# Minibinder design against a bacterial DUF5675 family protein

Target sequence: MKVLRYERFLKSQYGTFSKVTLFDENKNILANFTGLECIGEPTNESGLKRPIKPSIYAATWIWSANYSPVLKIKIPHVYSDELSKNRLIRIHHGSWLKDTIGCLLLGLCFLYNAQGEIIGIGKTRLAMKKLYELIGENDFIVEVIDAN

Starting binder: MTLQEIFDSMKSFLDYLKKEKGVPENIIIVLEEIGEDTFQDFLDLGKDYSVEDFVKEMKEKGPSDEYDIYYDEFKKYVEENQ

Here is the predicted structure of the unmutated complex.
Amino acid sequence: MKVLRYERFLKSQYGTFSKVTLFDENKNILANFTGLECIGEPTNESGLKRPIKPSIYAATWIWSANYSPVLKIKIPHVYSDELSKNRLIRIHHGSWLKDTIGCLLLGLCFLYNAQGEIIGIGKTRLAMKKLYELIGENDFIVEVIDAN
Amino acid sequence: MTLQEIFDSMKSFLDYLKKEKGVPENIIIVLEEIGEDTFQDFLDLGKDYSVEDFVKEMKEKGPSDEYDIYYDEFKKYVEENQ
Repeated sequence: MKVLRYERFLKSQYGTFSKVTLFDENKNILANFTGLECIGEPTNESGLKRPIKPSIYAATWIWSANYSPVLKIKIPHVYSDELSKNRLIRIHHGSWLKDTIGCLLLGLCFLYNAQGEIIGIGKTRLAMKKLYELIGENDFIVEVIDAN
Repeated sequence: MTLQEIFDSMKSFLDYLKKEKGVPENIIIVLEEIGEDTFQDFLDLGKDYSVEDFVKEMKEKGPSDEYDIYYDEFKKYVEENQ
């Protein structure tokens, strides 16, 4: 199975930012992306607007009423026995912290303010299309790592 | 103006900011991202939108404060080039 790895490297008032890497079944790098998640202590509990716990998750493609019409594709549903008890976590497009309440956002670049701080991620619709084209509608693995 | 004409004018405005006003590229990239997201949302909704509607949506989607001047300048730019 292919592996999509969110490696969290920066936490700020603007979000939790990741370098994201897609690996094929032989651990070769297929693509690089950028990632954005909520801030705060990781949790599997709903309603707290906090990132999911660092772990290995399964992912499958679903038609999302909110995101799939805009993207013209299915999107990943990220799950495990512990996570799915309380949260419905997806990978979808969005550039800013306010675009997520716990889902994993995916982009192709980082966005910066005038002071040179990372404030968001960009080309997020294109990132979702690229992910879909590289994986197809096959199941895959999502790995989330806190890198310190 | 059509939605496509508004979007084309936004891209022309961003080129003007970069070339004539010397606005940093990282600011231009942010404004372009917001404009592209606004264009795609409006295209999907299939309604007629004014320049004012487009600018309002950009303000709602994007960061505030230091970017507010550029949303207002875009509106003026379109008005001056009609």

All structures and binding effects here are computed estimates, untested by experiment.

## Step 1: D44E

The prediction is that D44E leaves binding about unchanged, and it is not adopted. In binder helix 2, D44 forms a salt bridge with target K72. The longer glutamate keeps that bridge and also reaches target P69 and V70, with no evident gain. Either acid appears to serve.

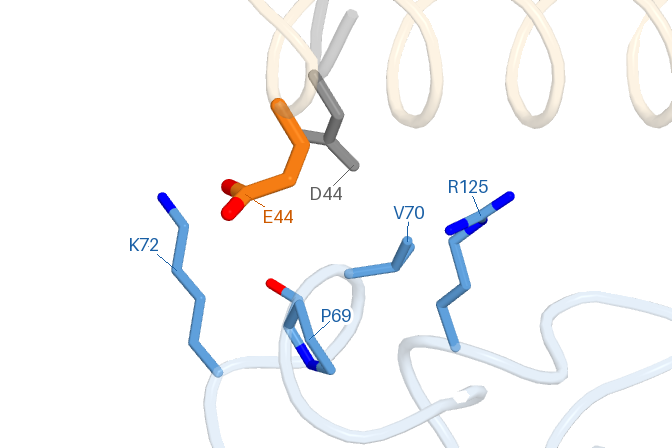
D44E near target P69, V70, K72 and R125, with the old side chain gray, the new one orange and target residues blue. The close-ups each come from a single predicted structure, whose polar contacts are dashed; the description keeps to bonds found in a majority of the models.

## Step 2: G62Q and P63M

The binder is altered by G62Q and P63M. Its predicted grip loosens greatly, so both are dropped. In the loop after helix 3, G62 makes a backbone hydrogen bond to target K98, and P63 rests against target W96. The variant has no reliable bound structure. Losing glycine's flexibility or proline's rigidity could reshape the loop, but the two effects cannot be separated.

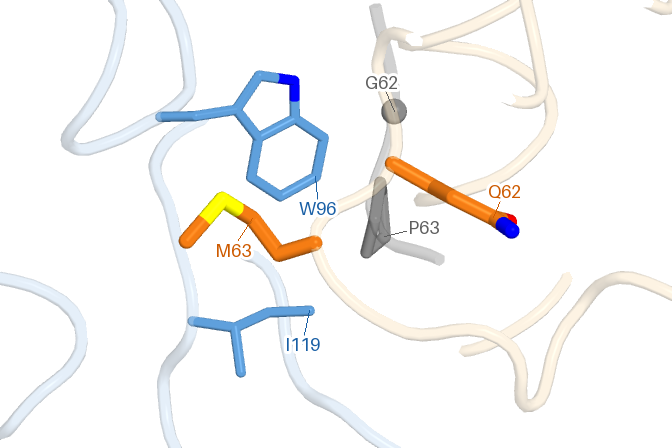
G62Q and P63M with target W96 and I119.

## Step 3: K61R

For the K61R variant, the computed verdict is an equivalent binder, so K61 stays. This helix 3 residue makes a backbone hydrogen bond to target W96. Arginine keeps it and adds one to target K98, but puts its positive charge near target R125. The gain and the repulsion may cancel.

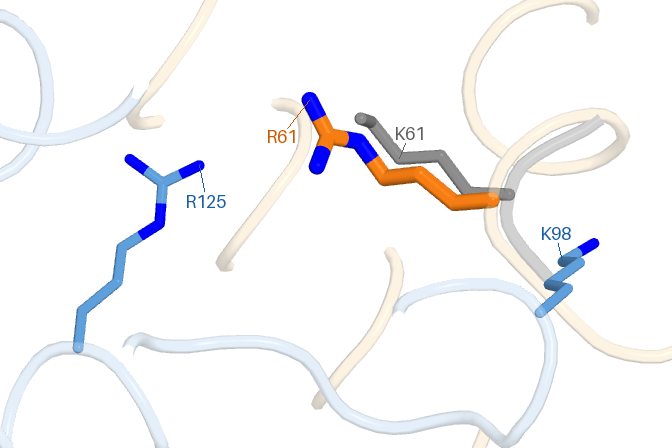
K61R with target K98 and R125.

## Step 4: V30A

If V30A is built in, the target is expected to find the binder a far looser partner, and the change is rejected. V30, in helix 2, presses against target W96. With alanine, no binding mode is dependable. A lone methyl group probably covers too little of the tryptophan ring.

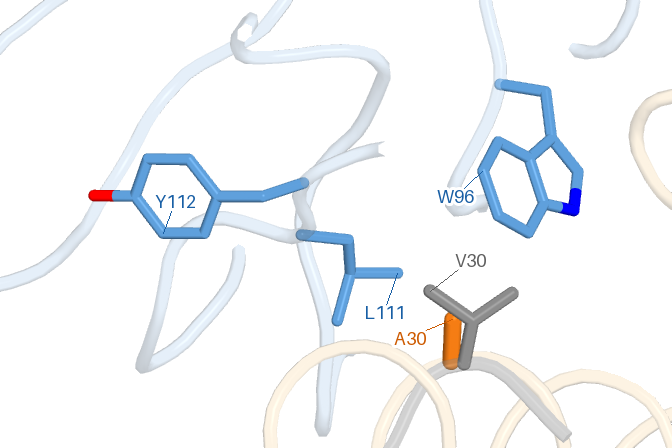
V30A with target W96, L111 and Y112.

## Step 5: E33M

E33M is predicted to weaken binding and is not kept. From helix 2, E33 lies against target L111 and G122, and it holds target K123 through a salt bridge and a hydrogen bond to its backbone. Methionine touches L111 and W96 but loses both polar links. Hydrophobic contact seems a poor substitute for them.

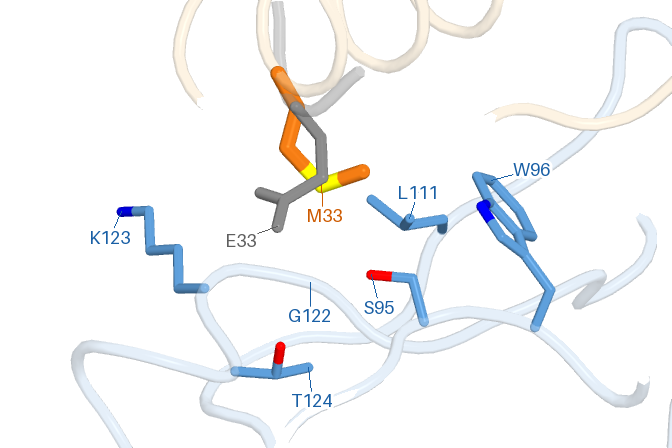
E33M with target W96, L111, G122 and K123.

## Step 6: E33L

The same position is altered by E33L. The modeled grip becomes far looser, and E33 remains. Leucine also lacks a carboxylate to engage target K123, and this time the complex cannot be modeled with confidence. Its branched side chain may fit less easily than flexible methionine.

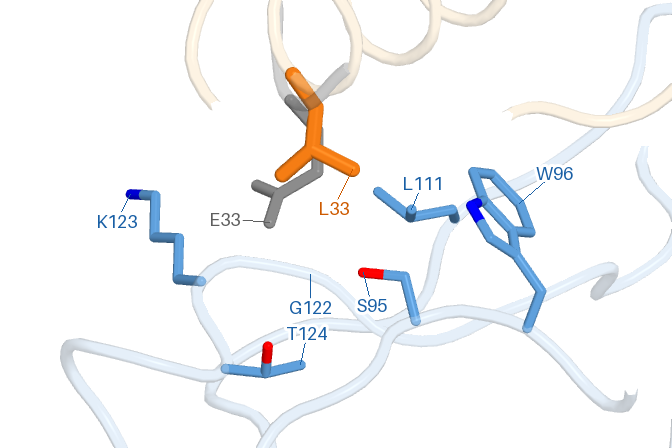
E33L with target W96, L111, G122 and K123.

## Step 7: I29G

For I29G, the computed verdict is an improved binder, which becomes the working design. Position 29, in helix 2, only grazes target L111, whether it holds isoleucine or glycine. The contacts do not explain the gain, and glycine usually destabilizes a helix, so this is no general rule.

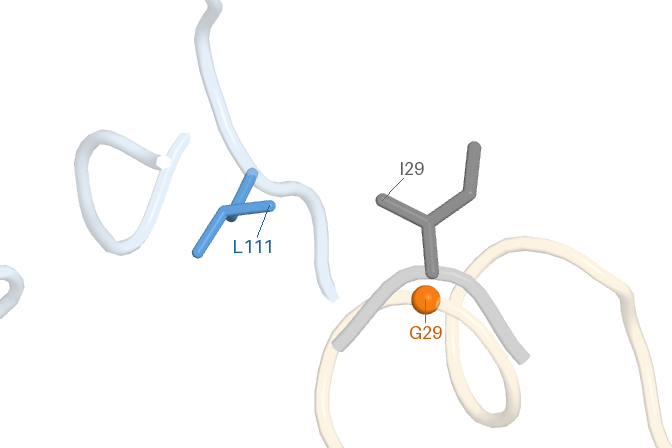
I29G beside target L111.

## Step 8: D15S and G62S

With D15S and G62S built in, the target is expected to find the binder a tighter partner, and both join the working design. Position 15, in helix 1, has no lasting target contact before or after. In the loop, S62 keeps glycine's backbone hydrogen bond to target K98. The contacts give no reason for the gain, and neither change can be credited alone. Position 62 evidently need not be glycine.

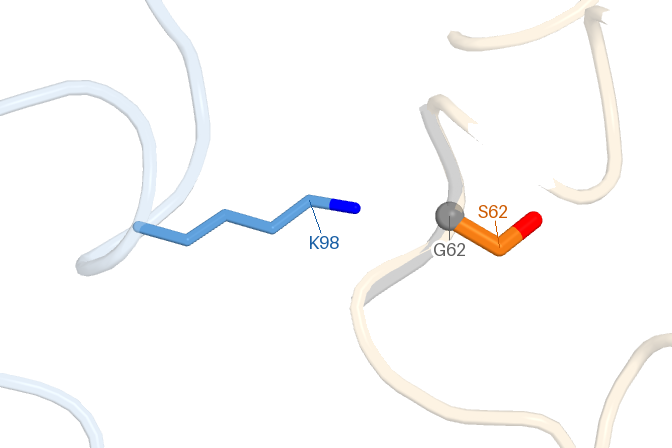
G62S beside target K98.

## Step 9: Y67K

The prediction is that Y67K greatly weakens binding, so it is discarded. Y67, in helix 4, only brushes target N113 and I119, yet the lysine variant has no trustworthy placement on the target. Such light contact does not explain the loss. The ring may support the binder's own fold, or the added charge may be unwelcome near a basic surface.

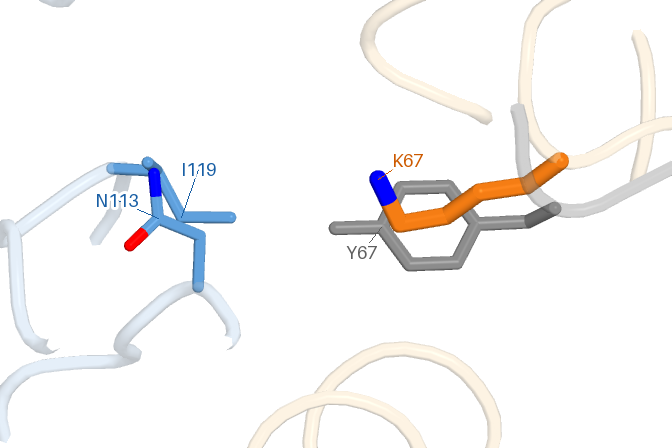
Y67K with target N113 and I119.

## Step 10: E33D

The binder is altered by E33D. Its predicted grip tightens, and the change enters the working design. By this stage E33 no longer shows its salt bridge with target K123, but it still hydrogen-bonds to that residue's backbone and lies against target L111 and G122. Aspartate preserves these contacts, while binder D37 gains packing against target R125.

The shorter acid may let helix 2 settle more snugly. Together with the methionine and leucine results, this suggests that position 33 needs a compact hydrogen-bond acceptor.

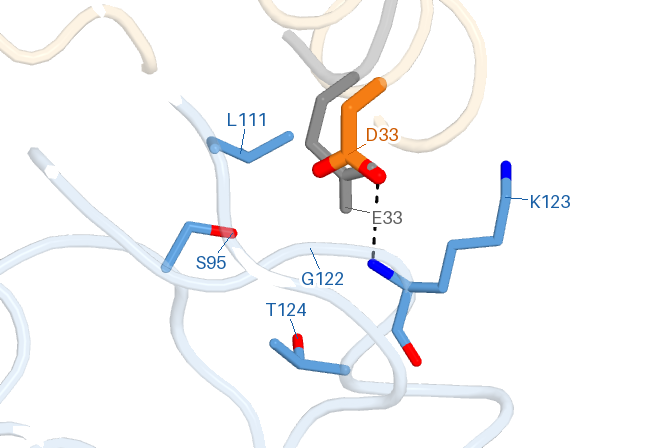
E33D with target L111, G122 and K123.

## Step 11: E36K

For E36K, the computed verdict is a severely impaired binder, and it is set aside. E36, in helix 2, forms a salt bridge with target K123. With lysine, the binder finds no convincing position. The charge reversal probably turns attraction into repulsion.

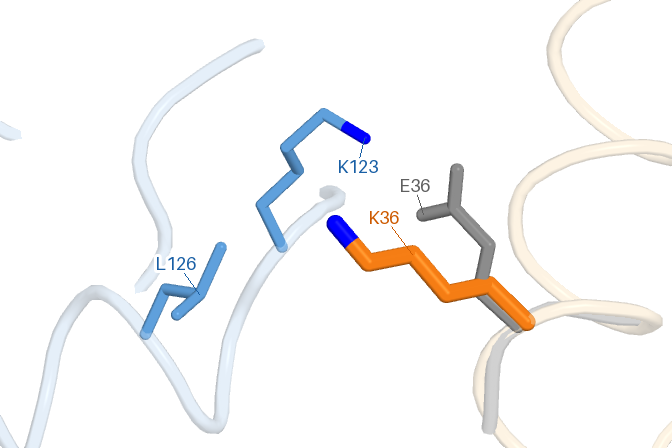
E36K laid onto the earlier design's pose, with target K123 and L126.

## Step 12: I27R

If I27R is introduced, the target is expected to find the binder a looser partner, so I27 stays. This helix 2 isoleucine sits against target A114, which arginine hardly reaches. Alanine's small nonpolar surface likely suits a compact hydrophobic neighbor better than a long, charged one.

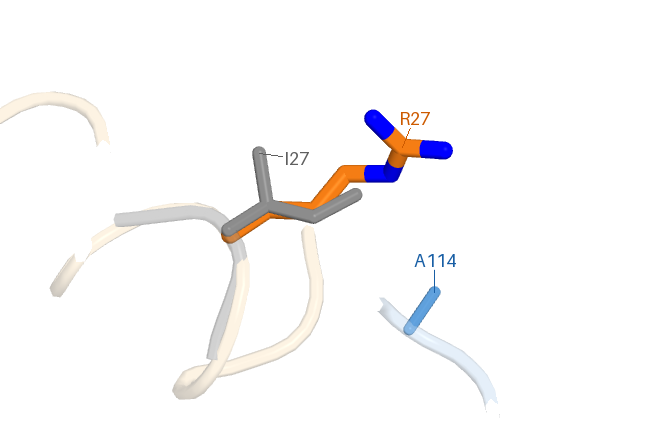
I27R beside target A114.

## Step 13: G29S and P63T

Together, G29S and P63T are predicted to weaken binding greatly, and neither is kept. G29 only skims target L111, while P63 leans on target W96. The variant's bound arrangement is uncertain. Losing the proline is a plausible cause, as in step 2, but serine at 29 may contribute.

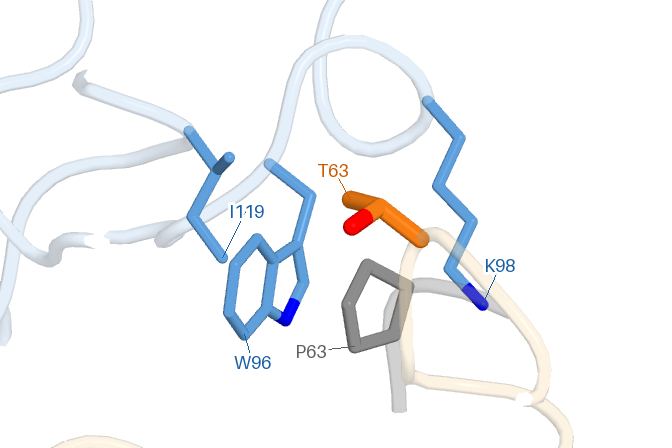
P63T with target W96, K98 and I119.

## Step 14: G29D and V30F

The binder is altered by G29D and V30F. Its modeled grip loosens sharply, and the working design stands. These helix 2 positions face target L111 and W96, respectively, and no credible complex emerges after the swap. Aspartate may bring charge too near the leucine, or phenylalanine may crowd the tryptophan. The pair does not show which matters.

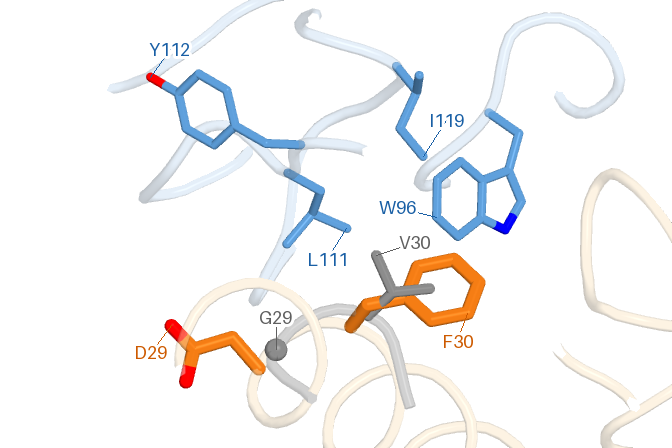
G29D and V30F with target W96, L111, Y112 and I119.

## Step 15: P63W

For P63W, the computed verdict is a much poorer binder, so P63 is retained. Proline's contact with target W96 gives way to an unreliable model of the complex. This single change shows that the position matters by itself. Proline probably both shapes the loop and fits compactly against W96, consistent with the losses in the paired changes to methionine and threonine.

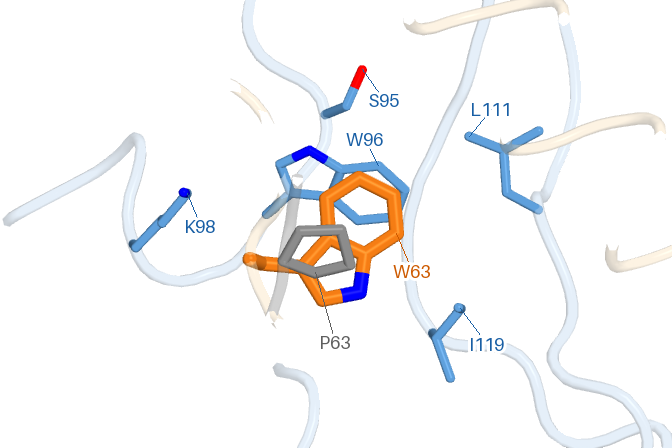
P63W laid onto the earlier design's pose, with target W96, K98, L111 and I119.

## Step 16: E36Y and E60N

With E36Y and E60N built in, the target is expected to find the binder a looser partner, and both are dropped. Y36 gives up the salt bridge with target K123 for a glancing contact with target L126. In helix 3, N60 keeps the backbone hydrogen bond to target K98. The lost bridge is the likelier cause, given step 11, although both changes remove negative charge.

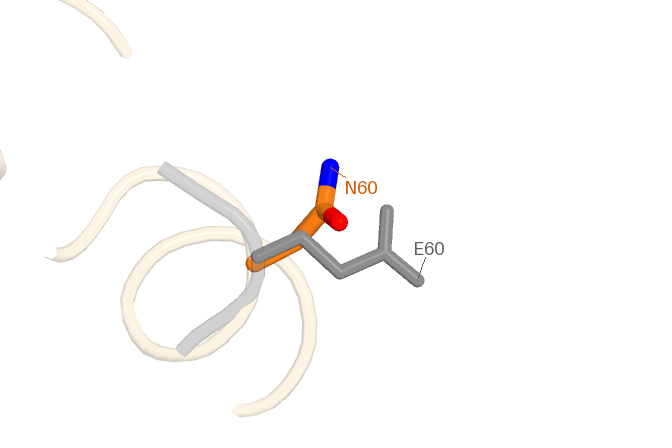
E60N, with no target residue close enough to be drawn.

## Step 17: E60K and K61M

The prediction is that E60K with K61M weakens binding, so neither is adopted. These helix 3 positions keep their backbone hydrogen bonds to target K98 and W96, respectively, and methionine removes the positive charge near target R125. Elsewhere, binder D41 gains packing against R125. Binder D44 trades its salt bridge with target K72 for a backbone hydrogen bond to K72 and a bridge to target K129.

This shift may be unfavorable, or K60 may suit the basic surface poorly. Neither change is tested alone.

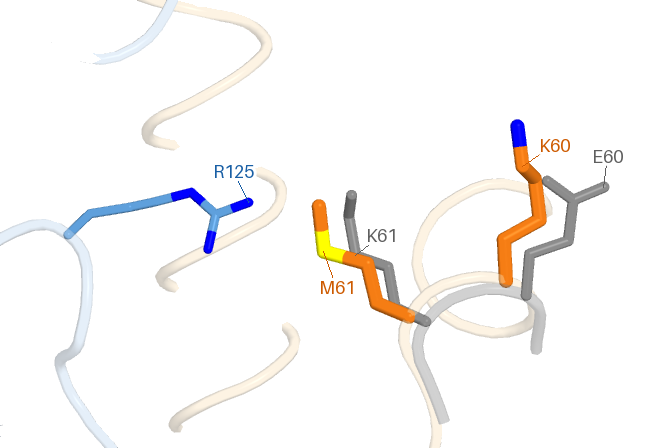
E60K and K61M with target R125.

## Step 18: N26D

The binder is altered by N26D. Its predicted grip becomes far looser, and N26 stays. In helix 2, N26 rests on target Y112 and hydrogen-bonds to the backbone of target N113. Aspartate keeps the Y112 contact but loses the bond, and binder D37 loses its packing against target R125. Asparagine's amide can donate a hydrogen bond whereas a carboxylate cannot, which may explain why so similar a shape fares so poorly.

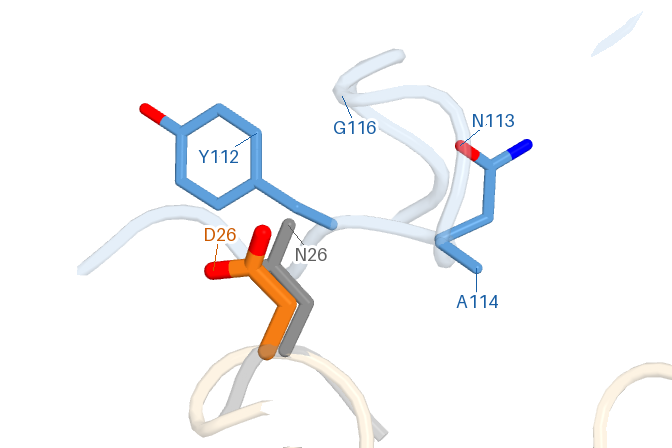
N26D with target Y112, N113, A114 and G116.

## The resulting design

The best design overall carries D15S, I29G, E33D and G62S. It is predicted to bind far better than the starting binder, with a confidently modeled interface.

Final binder: MTLQEIFDSMKSFLSYLKKEKGVPENIIGVLEDIGEDTFQDFLDLGKDYSVEDFVKEMKEKSPSDEYDIYYDEFKKYVEENQ

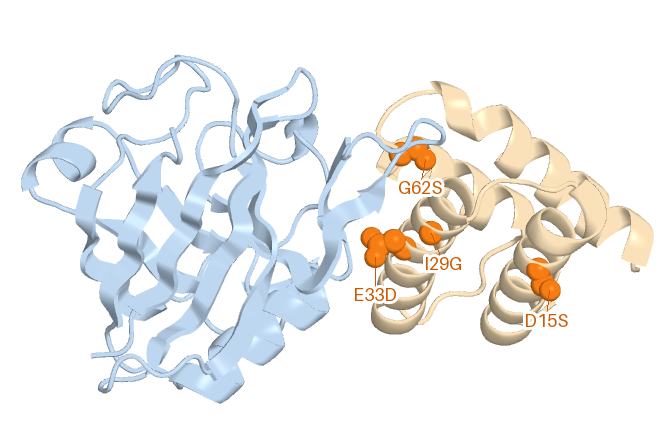
The final complex, with the target pale blue, the binder pale orange and side chains that differ from the start as orange spheres.

## What this target wants

The predictions favor a binder that meets the target with helix 2, the end of helix 3 and the following loop. Binder V30, I34 and P63 cover target W96, and binder I27 covers target A114. Compact nonpolar side chains suit these sites, though I34 is never varied. Keep the proline, and avoid shrinking V30 or placing arginine at 27.

Hydrogen bonds to the target backbone call for specific partners. The models favor asparagine at binder position 26, facing N113, and aspartate at 33, facing K123. Avoid an acid at 26 and hydrophobic residues at 33.

The target's basic residues favor acids: binder E36 pairs with K123, D37 and D41 with R125, and D44 with K72. Glutamate also serves at 44, while 37 and 41 are untested. Above all, avoid reversing the charge at 36.

Binder positions 60 to 62 make backbone hydrogen bonds to target W96 and K98 and tolerate some changes, including arginine at 61 and serine at 62. Finally, the predictions favor glycine at 29 and tyrosine over lysine at 67, so even a residue with little target contact can matter.